Tuning a nanobody against a bacterial HicB family antitoxin

A lone tryptophan sits on a loop at the edge of this binding site, just beyond a helix lined with small and oily side chains. Nearby lie a histidine-bearing loop and a cluster of acidic residues. The target is a HicB family antitoxin from a bacterial type II toxin-antitoxin system, and the binder is a 121-residue nanobody.

Target sequence: MEHTNLHRYSRHVYFDEEDGGFVALCTEFPHLSAFGATREAALDELEVVLGGAVEVFREEGWPLPEPATAPEPEALPSGKFQVRLPRSLHGQLTARAKQEGVSQNTLVIALVAAGLAGHPTHPAESGVVSTGR

Starting nanobody: QVQLVETGGGSVQAGDSLTLSCAASERLRFMNYMGWYRQVPGKEREPVAALNIVRDKTNYADSVEGRFTISRDNAKNTMYLRMSSLKPEDTAVYYCAAESMFSPGGGYTYWGQGTQVTVSS

This is the structural model for those sequences.
């Protein structure tokens, strides 16, 4: 039972209208994503990258994320809301989404997921990254 | 940790072609994106071309669109930048960059050491 329990990590799959395919995500690893022409293809690719992530985290000595608990179904909000952004921040979001080749909605989901997991967001941490840290 | 090594830089004449290679120490399927940047001494590093690995989509700076092509070979863990119709203003140090899916802090971009491209008129 001390093997990695990959089944305990979340999988979310949805259709991305902009790219015409399926996106698969894992909440516990907010920087992983997978894409495929079918739900099954996207999920299969997610399994590959999730397995790779666990392997690398162990090799590097990084702590694995704790599996998320399922939200209470009757208490769940709709998942839709409006937010107003300063013009400059909205511009940064648009530019980053274009640079990465994803929809703004997809990028916002990834950034919010990272923030809720306690990881720094891209704007505060993405200025300069050294490979020799 | 991801290591990136650029090769293929050099000196050429205006109008010539040159192909840069970026070998990665990790499988490309484990990257969110890879790209090429360039820097002229005394100026900020600027984006040249980007490849969204997950979606297999490319993006180019206006100044190079139509002349430069980014591509990859997954089996060799290598990204390429094919540069044609080179101009003296393309003279710069070219860097490859990658964002790994496996960075625990998120948003980490790994950089190569750079390769010089010099285009004479």
């Amino acid at each position: 039972m001390e093997h990695t329990n990959l089944h305990r990590y979340s999988r979310h799959v949805y259709f991305d209208e902009e790219d015409g395919g399926f996106v698969a995500l894992c909440t516990e690893f907010p920087h992983l994503s997978a894409f495929g022409a079918t739900r099954e293809a996207a999920l299969d690719e997610l399994e590959v990258v999730l397995g790779g992530a666990v392997e690398v985290f162990r090799e590097e000595g990084w702590p694995l994320p704790e599996p998320a608990t399922a939200p209470e179904p009757e208490a769940l909000p709709s998942g839709k809301f409006q937010v107003r952004l300063p013009r400059s921040l909205h511009g940064q979001l648009t530019a980053r989404a274009k640079q990465e080749g994803v929809s703004q909605n997809t990028l916002v989901i990834a950034l919010v997921a990272a923030g809720l997991a306690g990881h720094p967001t891209h704007p505060a941490e993405s200025g300069v990254v050294s490979t020799g840290r | 940790q991801v290591q990136l090594v650029e090769t293929g830089g050099g000196s050429v004449q205006a109008g010539d072609s040159l192909t840069l290679s970026c070998a990665a120490s990790e499988r490309l399927r484990f990257m969110n994106y890879m790209g090429w940047y360039r820097q002229v001494p005394g100026k900020e590093r600027e984006p040249v071309a980007a490849l969204n690995i997950v979606r297999d989509k490319t993006n180019y700076a206006d100044s190079v669109e139509g002349r430069f092509t980014i591509s990859r070979d997954n089996a060799k863990n290598t990204m390429y930048l094919r540069m044609s119709s080179l101009k003296p203003e393309d003279t710069a140090v070219y860097y490859c960059a990658a964002e790994s899916m496996f960075s625990p802090g998120g948003g980490y971009t790994y950089w190569g050491q750079g390769t010089q491209v010099t285009v004479s008129s």

Nothing here is measured in a lab: structures and outcomes alike are computed predictions. Residues are numbered sequentially along each chain, not by an antibody scheme. Each round applies one or more swaps to the nanobody and compares the result with the working design, the best version so far.

Round 1. N32T/N52V/R55K changes the first two binding loops, CDR1 and CDR2. N32 hydrogen-bonds to the backbone of target H31, and N52 has no lasting contact. R55 forms salt bridges with target D16 and D19 and rests on target F35. The change is predicted to be strongly destabilizing for binding, and it is dropped. No reliable binding arrangement emerges. Lysine keeps the charge but lacks arginine's broad, flat tip, which may matter for bridging two acids, though any of the three swaps could be responsible.

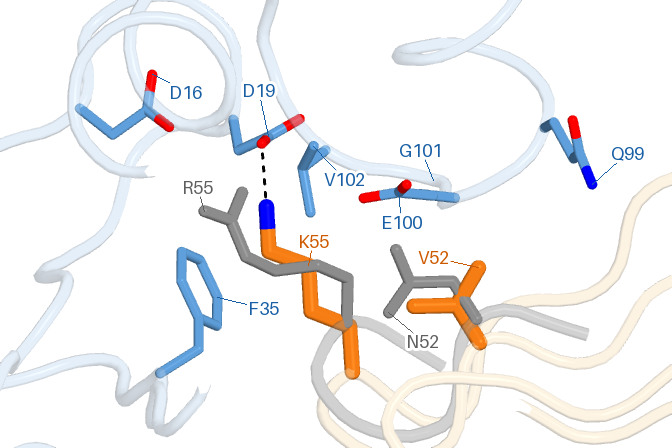
R55K and N52V with target residues including D16, D19 and F35, old side chains in gray, new ones in orange and the target's in blue. Here and below, any dashes link polar atoms that lie close in one sampled model; the text follows the consensus of the predictions, so the two can differ.

Round 2. G105S replaces a glycine in the third loop, CDR3, that only grazes target H31. The variant is probably as good a binder as the working design, which stays in place. Serine likewise just brushes the histidine, so its hydroxyl seems to find nothing useful to do.

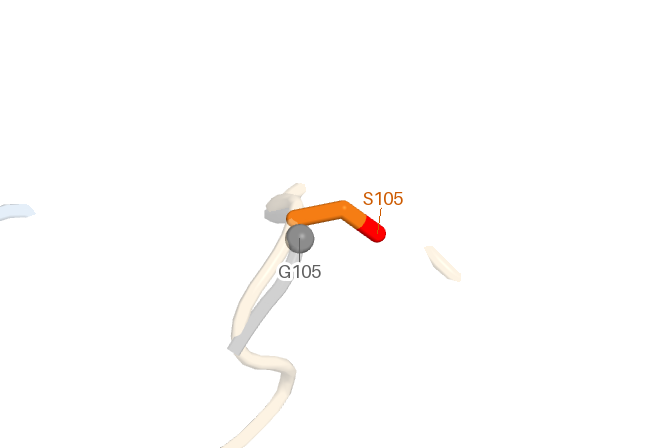
G105S, with no target residue close enough to be drawn.

Round 3. K57R/F102L/S103Y spans CDR2 and CDR3. K57 pairs with target D19, F102 lies against target L32, G52, A53 and V56, and S103 skims target H31. In the model, these swaps strengthen binding, and the variant becomes the working design. The nanobody shifts, and R57 keeps the salt bridge. L102 covers G52, A53 and V56 on the target helix and makes a backbone hydrogen bond to target H31, while Y103 reaches target V56, E60 and W62. Binder P104 gains contact with target H31 and F57, and binder N32 loses its hydrogen bond. A closer CDR3 fit plausibly explains the gain, but this round cannot divide the credit.

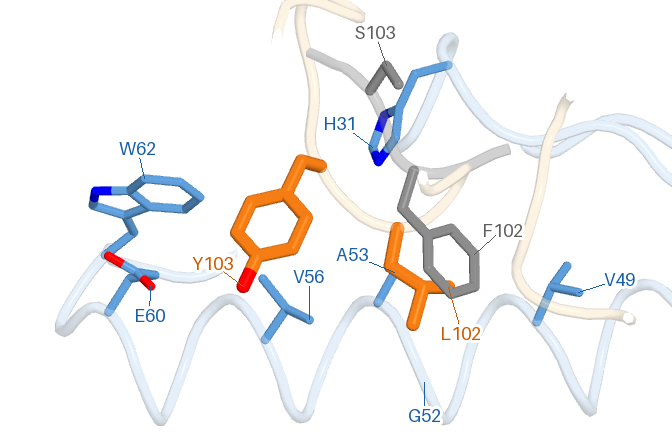
F102L and S103Y with target H31, V49, G52, A53, V56, E60 and W62.

Round 4. R29L/R57L/N59R moves charges around CDR1 and CDR2. R29 pairs with target E45 and leans on target V48, R57 pairs with target D19, and N59 has no regular partner. Predicted binding suffers, so the swaps are discarded. The nanobody repositions, with L29 against target V48 and V49, L57 hardly reaching D19, and R59 unengaged. Two salt bridges are gone, and a little extra oily contact apparently does not repay the loss.

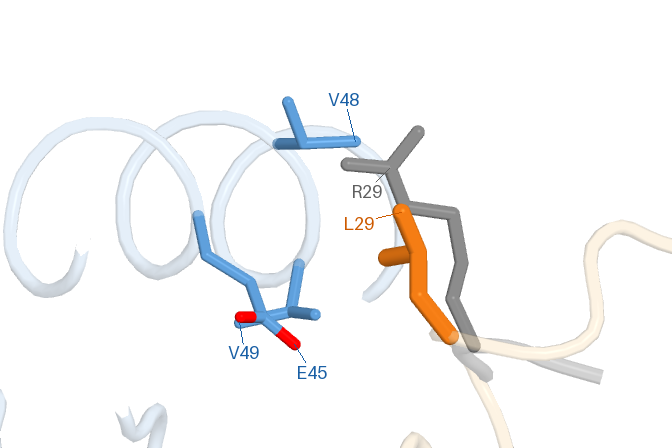
R29L with target E45, V48 and V49.

Round 5. F30N/Y33L/V54H alters three packing residues. F30 covers target V48 and V49, Y33 touches target V129, and V54 sits on target A34. The variant is likely a far looser binder than the working design and is set aside. The model cannot place it with confidence. Putting polar side chains against nonpolar surface at binder positions 30 and 54 is a plausible cause, although the loss of the tyrosine may also count.

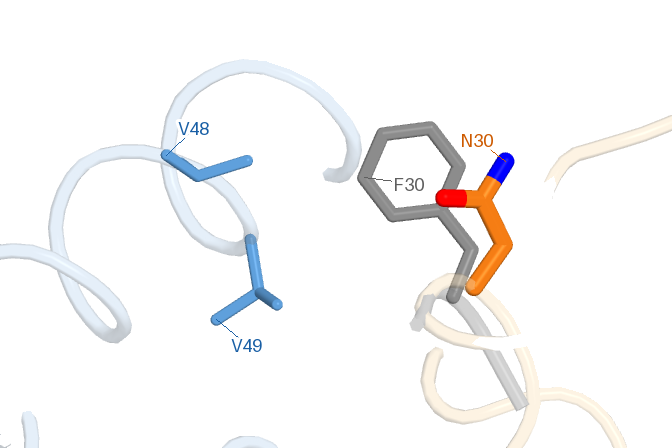
F30N with target V48 and V49, the variant laid onto the earlier design's pose.

Round 6. P104Y replaces the CDR3 proline nestled against target H31, F57 and W62. The computed verdict is a large loss of binding, and proline stays. Tyrosine still meets F57 and W62 but loses H31, and the nanobody moves. Binder L102 gives up its hydrogen bond to H31, and binder Y103 leaves target E60. Proline's compact, rigid ring probably shapes the loop so that its neighbours can make their own contacts.

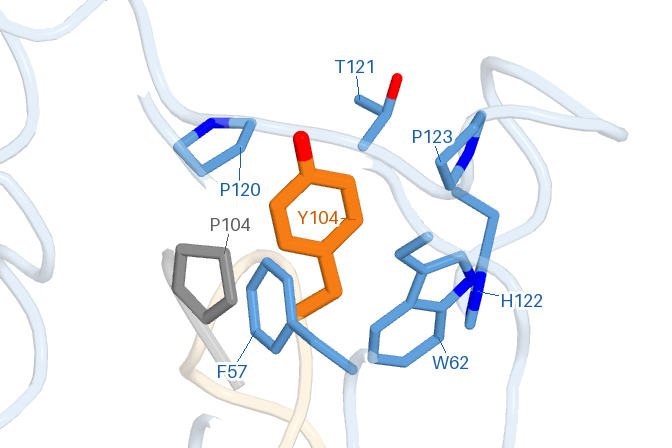
P104Y with target residues including F57 and W62, the old binder laid onto the new pose.

Round 7. M101L changes the CDR3 methionine that lies on target L32 and V49. Against the working design, this variant is probably the stronger binder, and it takes over. Leucine touches the same two residues, and neighbouring L102 now also reaches target V49. A shorter, branched side chain may fill this nonpolar spot more snugly and with less flexibility to give up.

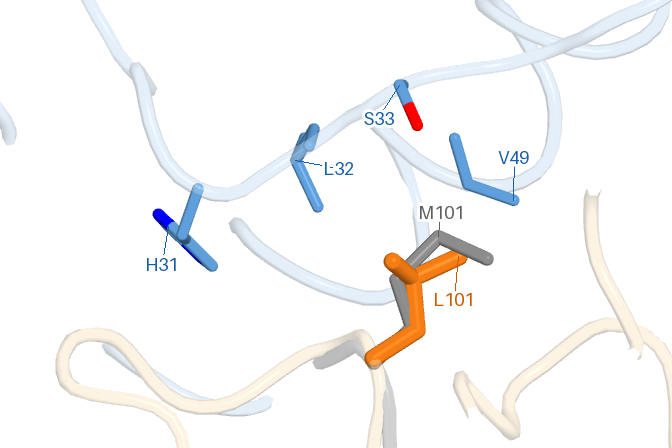
M101L with target H31, L32, S33 and V49.

Round 8. Y103W enlarges a residue that contacts target V56, E60 and W62 and, in the working design, hydrogen-bonds to E60. The swap is expected to weaken binding and is not kept. Tryptophan touches the same three residues from a shifted position, but the hydrogen bond disappears. This suggests that a polar link to the glutamate is worth more than added ring surface.

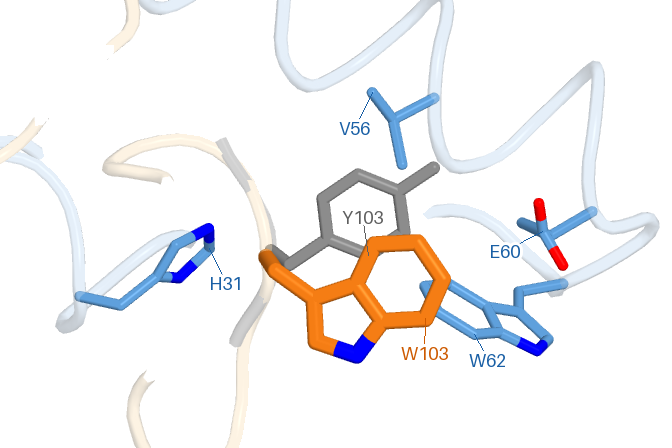
Y103W with target H31, V56, E60 and W62.

Round 9. V54P/R57K/L102F combines a new proline with two returns to starting residues. V54 sits on target A34, and R57 now pairs with both target E18 and D19. L102 hydrogen-bonds to target H31 and covers target V49, G52, A53 and V56. Modelled binding suffers badly, and the working design stands. No dependable complex is found. Proline could distort CDR2 and phenylalanine could crowd the target helix, but the effects cannot be separated here.

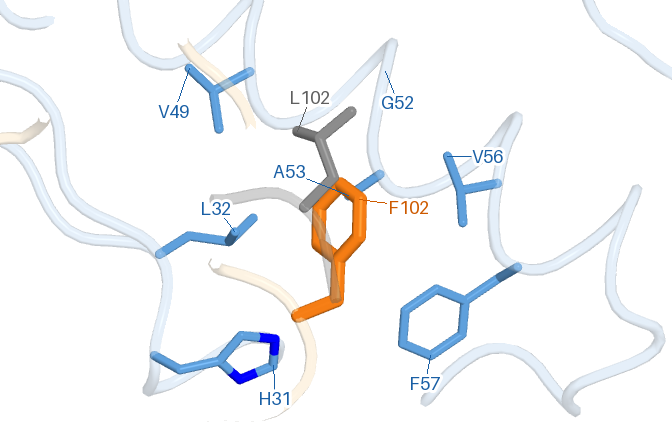
L102F with target H31, L32, V49, G52, A53, V56 and F57.

Round 10. L101M/L102F restores the original pair in CDR3. L101 contacts target L32 and V49, while L102 lies along the target helix and bonds to target H31. The prediction is a much looser binder, so both leucines remain. M101 keeps the same partners, whereas F102 picks up target L32 but loses V49 and the hydrogen bond. As the nanobody shifts, its F30 leaves target V48 and its P104 leaves target F57 and W62. The bulkier pair seems to unseat contacts on both sides.

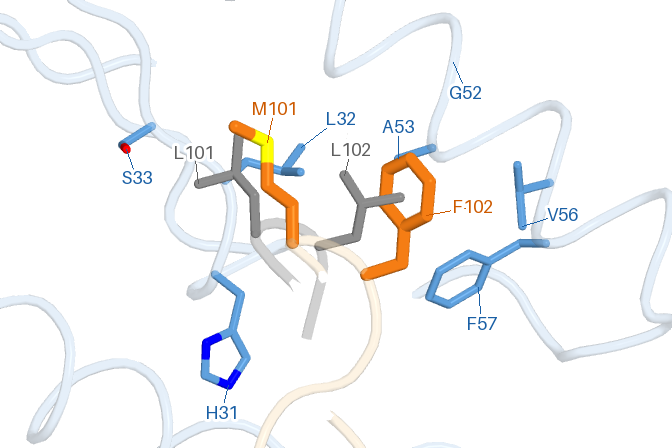
L101M/L102F with target H31, L32, S33, G52, A53, V56 and F57, the old binder laid onto the new pose.

Round 11. L101F puts an aromatic ring where leucine meets target L32 and V49. It is predicted to be severely destabilizing for binding and is dropped. The model settles on no convincing arrangement. Since methionine is tolerated here and leucine does better, the space probably suits an aliphatic chain and is too tight for a rigid ring.

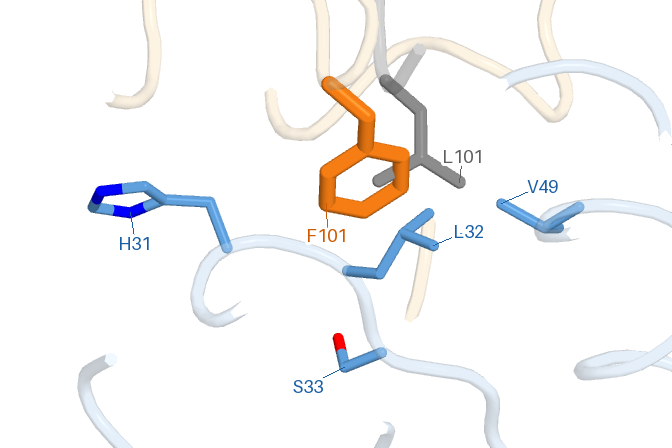
L101F with target H31, L32, S33 and V49.

Round 12. G106A adds a methyl group at a CDR3 position with no lasting target contact. The variant probably binds about as well as the working design, which is retained. Alanine also stays clear of the target, and the loop appears to have room for it.

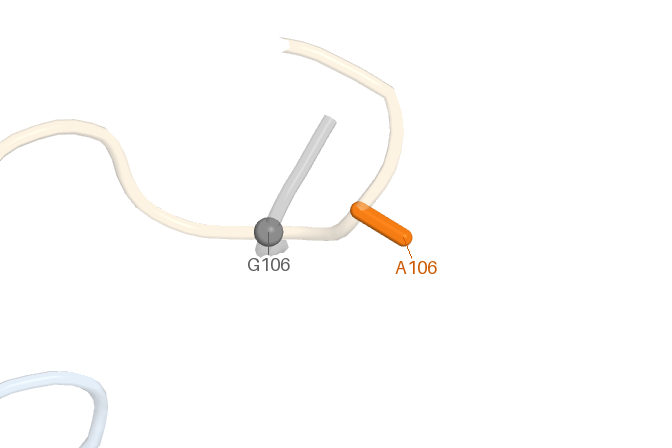
G106A, with no target residue close enough to be drawn.

Round 13. E99F replaces a glutamate at the base of CDR3 that has no consistent target contact in the working design. The swap greatly weakens computed binding and is discarded. The variant has no trustworthy placement, and lost contacts cannot explain that. The glutamate may support the loop's shape, or the ring may crowd its surroundings.

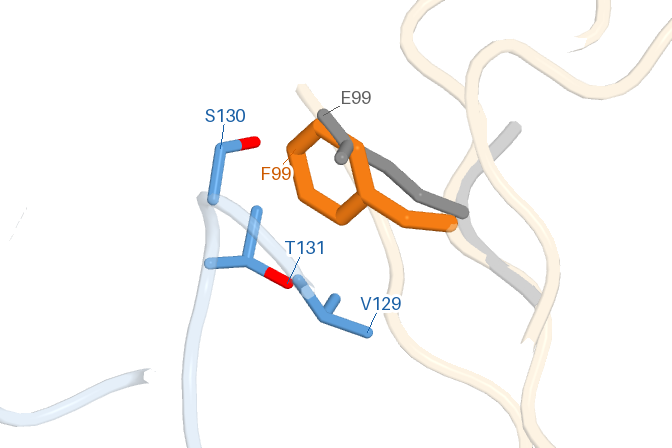
E99F with target V129, S130 and T131, the variant laid onto the earlier design's pose.

Round 14. T109I changes a threonine at the far end of CDR3, with no regular partner on the target. Predicted binding is essentially unaffected, and threonine stays. The nanobody shifts, but isoleucine finds no partner either, so its extra hydrophobicity presumably goes unused.

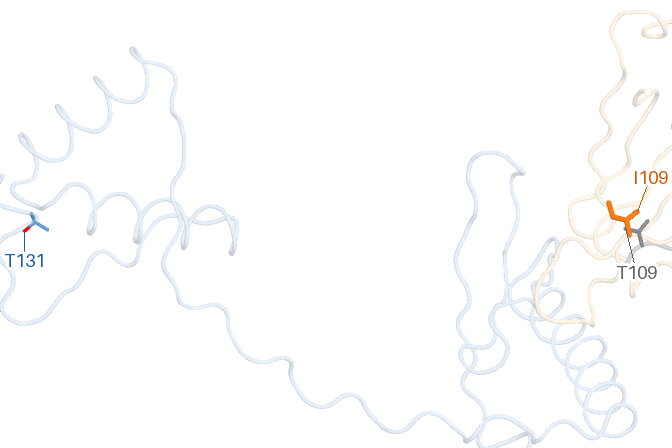
T109I with target T131.

Round 15. T109P puts proline in place of the same unengaged threonine. The variant is likely on par with the working design and is not adopted. Proline makes no steady contact, the nanobody moves, and its R57 loses the salt bridge to target E18. That particular bridge therefore looks dispensable.

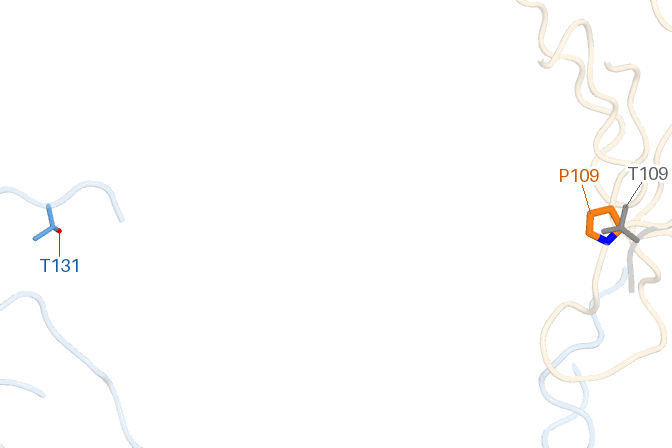
T109P with target T131.

Round 16. L102F, on its own, replaces the leucine that bonds to target H31 and covers target V49, G52, A53 and V56. The model calls it strongly destabilizing for binding, so leucine stays. Phenylalanine keeps all those contacts and adds target L32, while the nanobody shifts and its R57 loses target E18. The contacts do not explain so large a drop, since round 15 loses the same bridge harmlessly. The ring may simply fit the helix less well, which could also contribute in rounds 9 and 10.

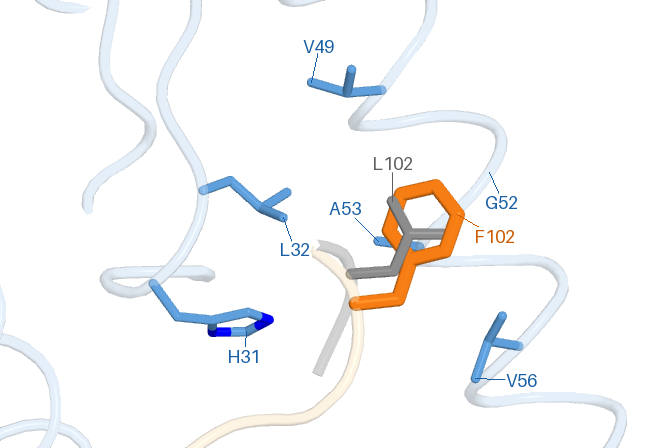
L102F with target H31, L32, V49, G52, A53 and V56, the old binder laid onto the new pose.

Round 17. D56G/Y103R changes a CDR2 aspartate with no lasting contact, along with the tyrosine that touches target V56, E60 and W62 and hydrogen-bonds to E60. This variant is probably a stronger binder than the working design, and it takes its place. The nanobody shifts, and G56 makes no steady contact. R103 gives up target W62 but still lies against V56 and E60, now forming a salt bridge with the glutamate. That charge pair may drive the gain, though removing an acid near the target's acidic cluster or loosening CDR2 could help too.

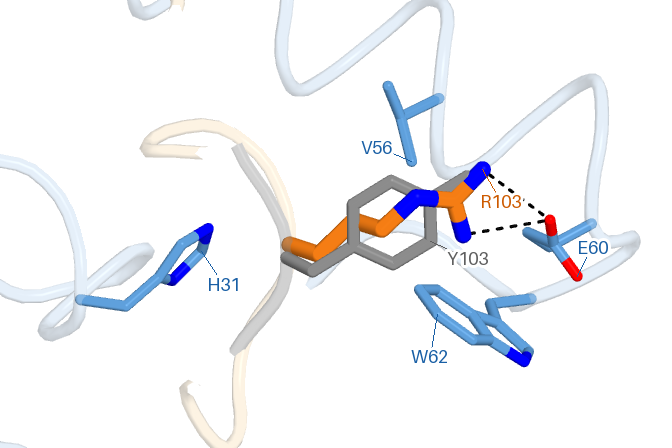
Y103R with target H31, V56, E60 and W62, the old binder laid onto the new pose.

The design from round 17 is the best overall, carrying D56G/K57R/M101L/F102L/S103R relative to the start. It is predicted to bind far better than the starting nanobody, and its interface is modelled with confidence.

Final nanobody: QVQLVETGGGSVQAGDSLTLSCAASERLRFMNYMGWYRQVPGKEREPVAALNIVRGRTNYADSVEGRFTISRDNAKNTMYLRMSSLKPEDTAVYYCAAESLLRPGGGYTYWGQGTQVTVSS

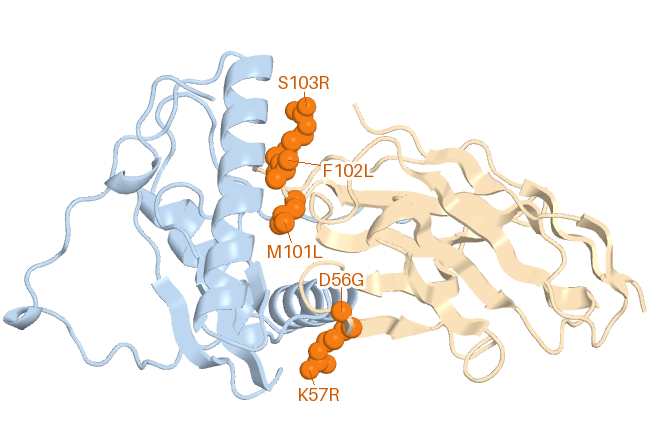
The whole final complex, with the target in pale blue, the binder in pale orange and side chains that differ from the start as orange spheres.

For this target, the predictions favor a compact nonpolar core in CDR3. Leucine suits binder position 101, against target L32 and V49, and position 102, along the helix from target V49 to V56. Proline suits position 104, against target H31, F57 and W62. Position 103 does best with a side chain that lies across target V56 and makes a polar link to E60, with arginine in the top design.

Around that core, the predictions favor positive charges facing the target's acids: binder R29 at target E45, R55 at D16 and D19, and R57 at D19. They also favor keeping binder F30, Y33 and V54 against target V48, V129 and A34. All of these flanking positions are tested only in combinations, so their individual weight is uncertain.

The swaps to avoid are those that bring in bulky rings: phenylalanine at binder positions 99, 101 or 102, tryptophan at 103 and tyrosine at 104. Those tried at 105, 106 and 109 change little. Extra contact alone does not earn better predicted binding here, where shape and charge appear to matter more.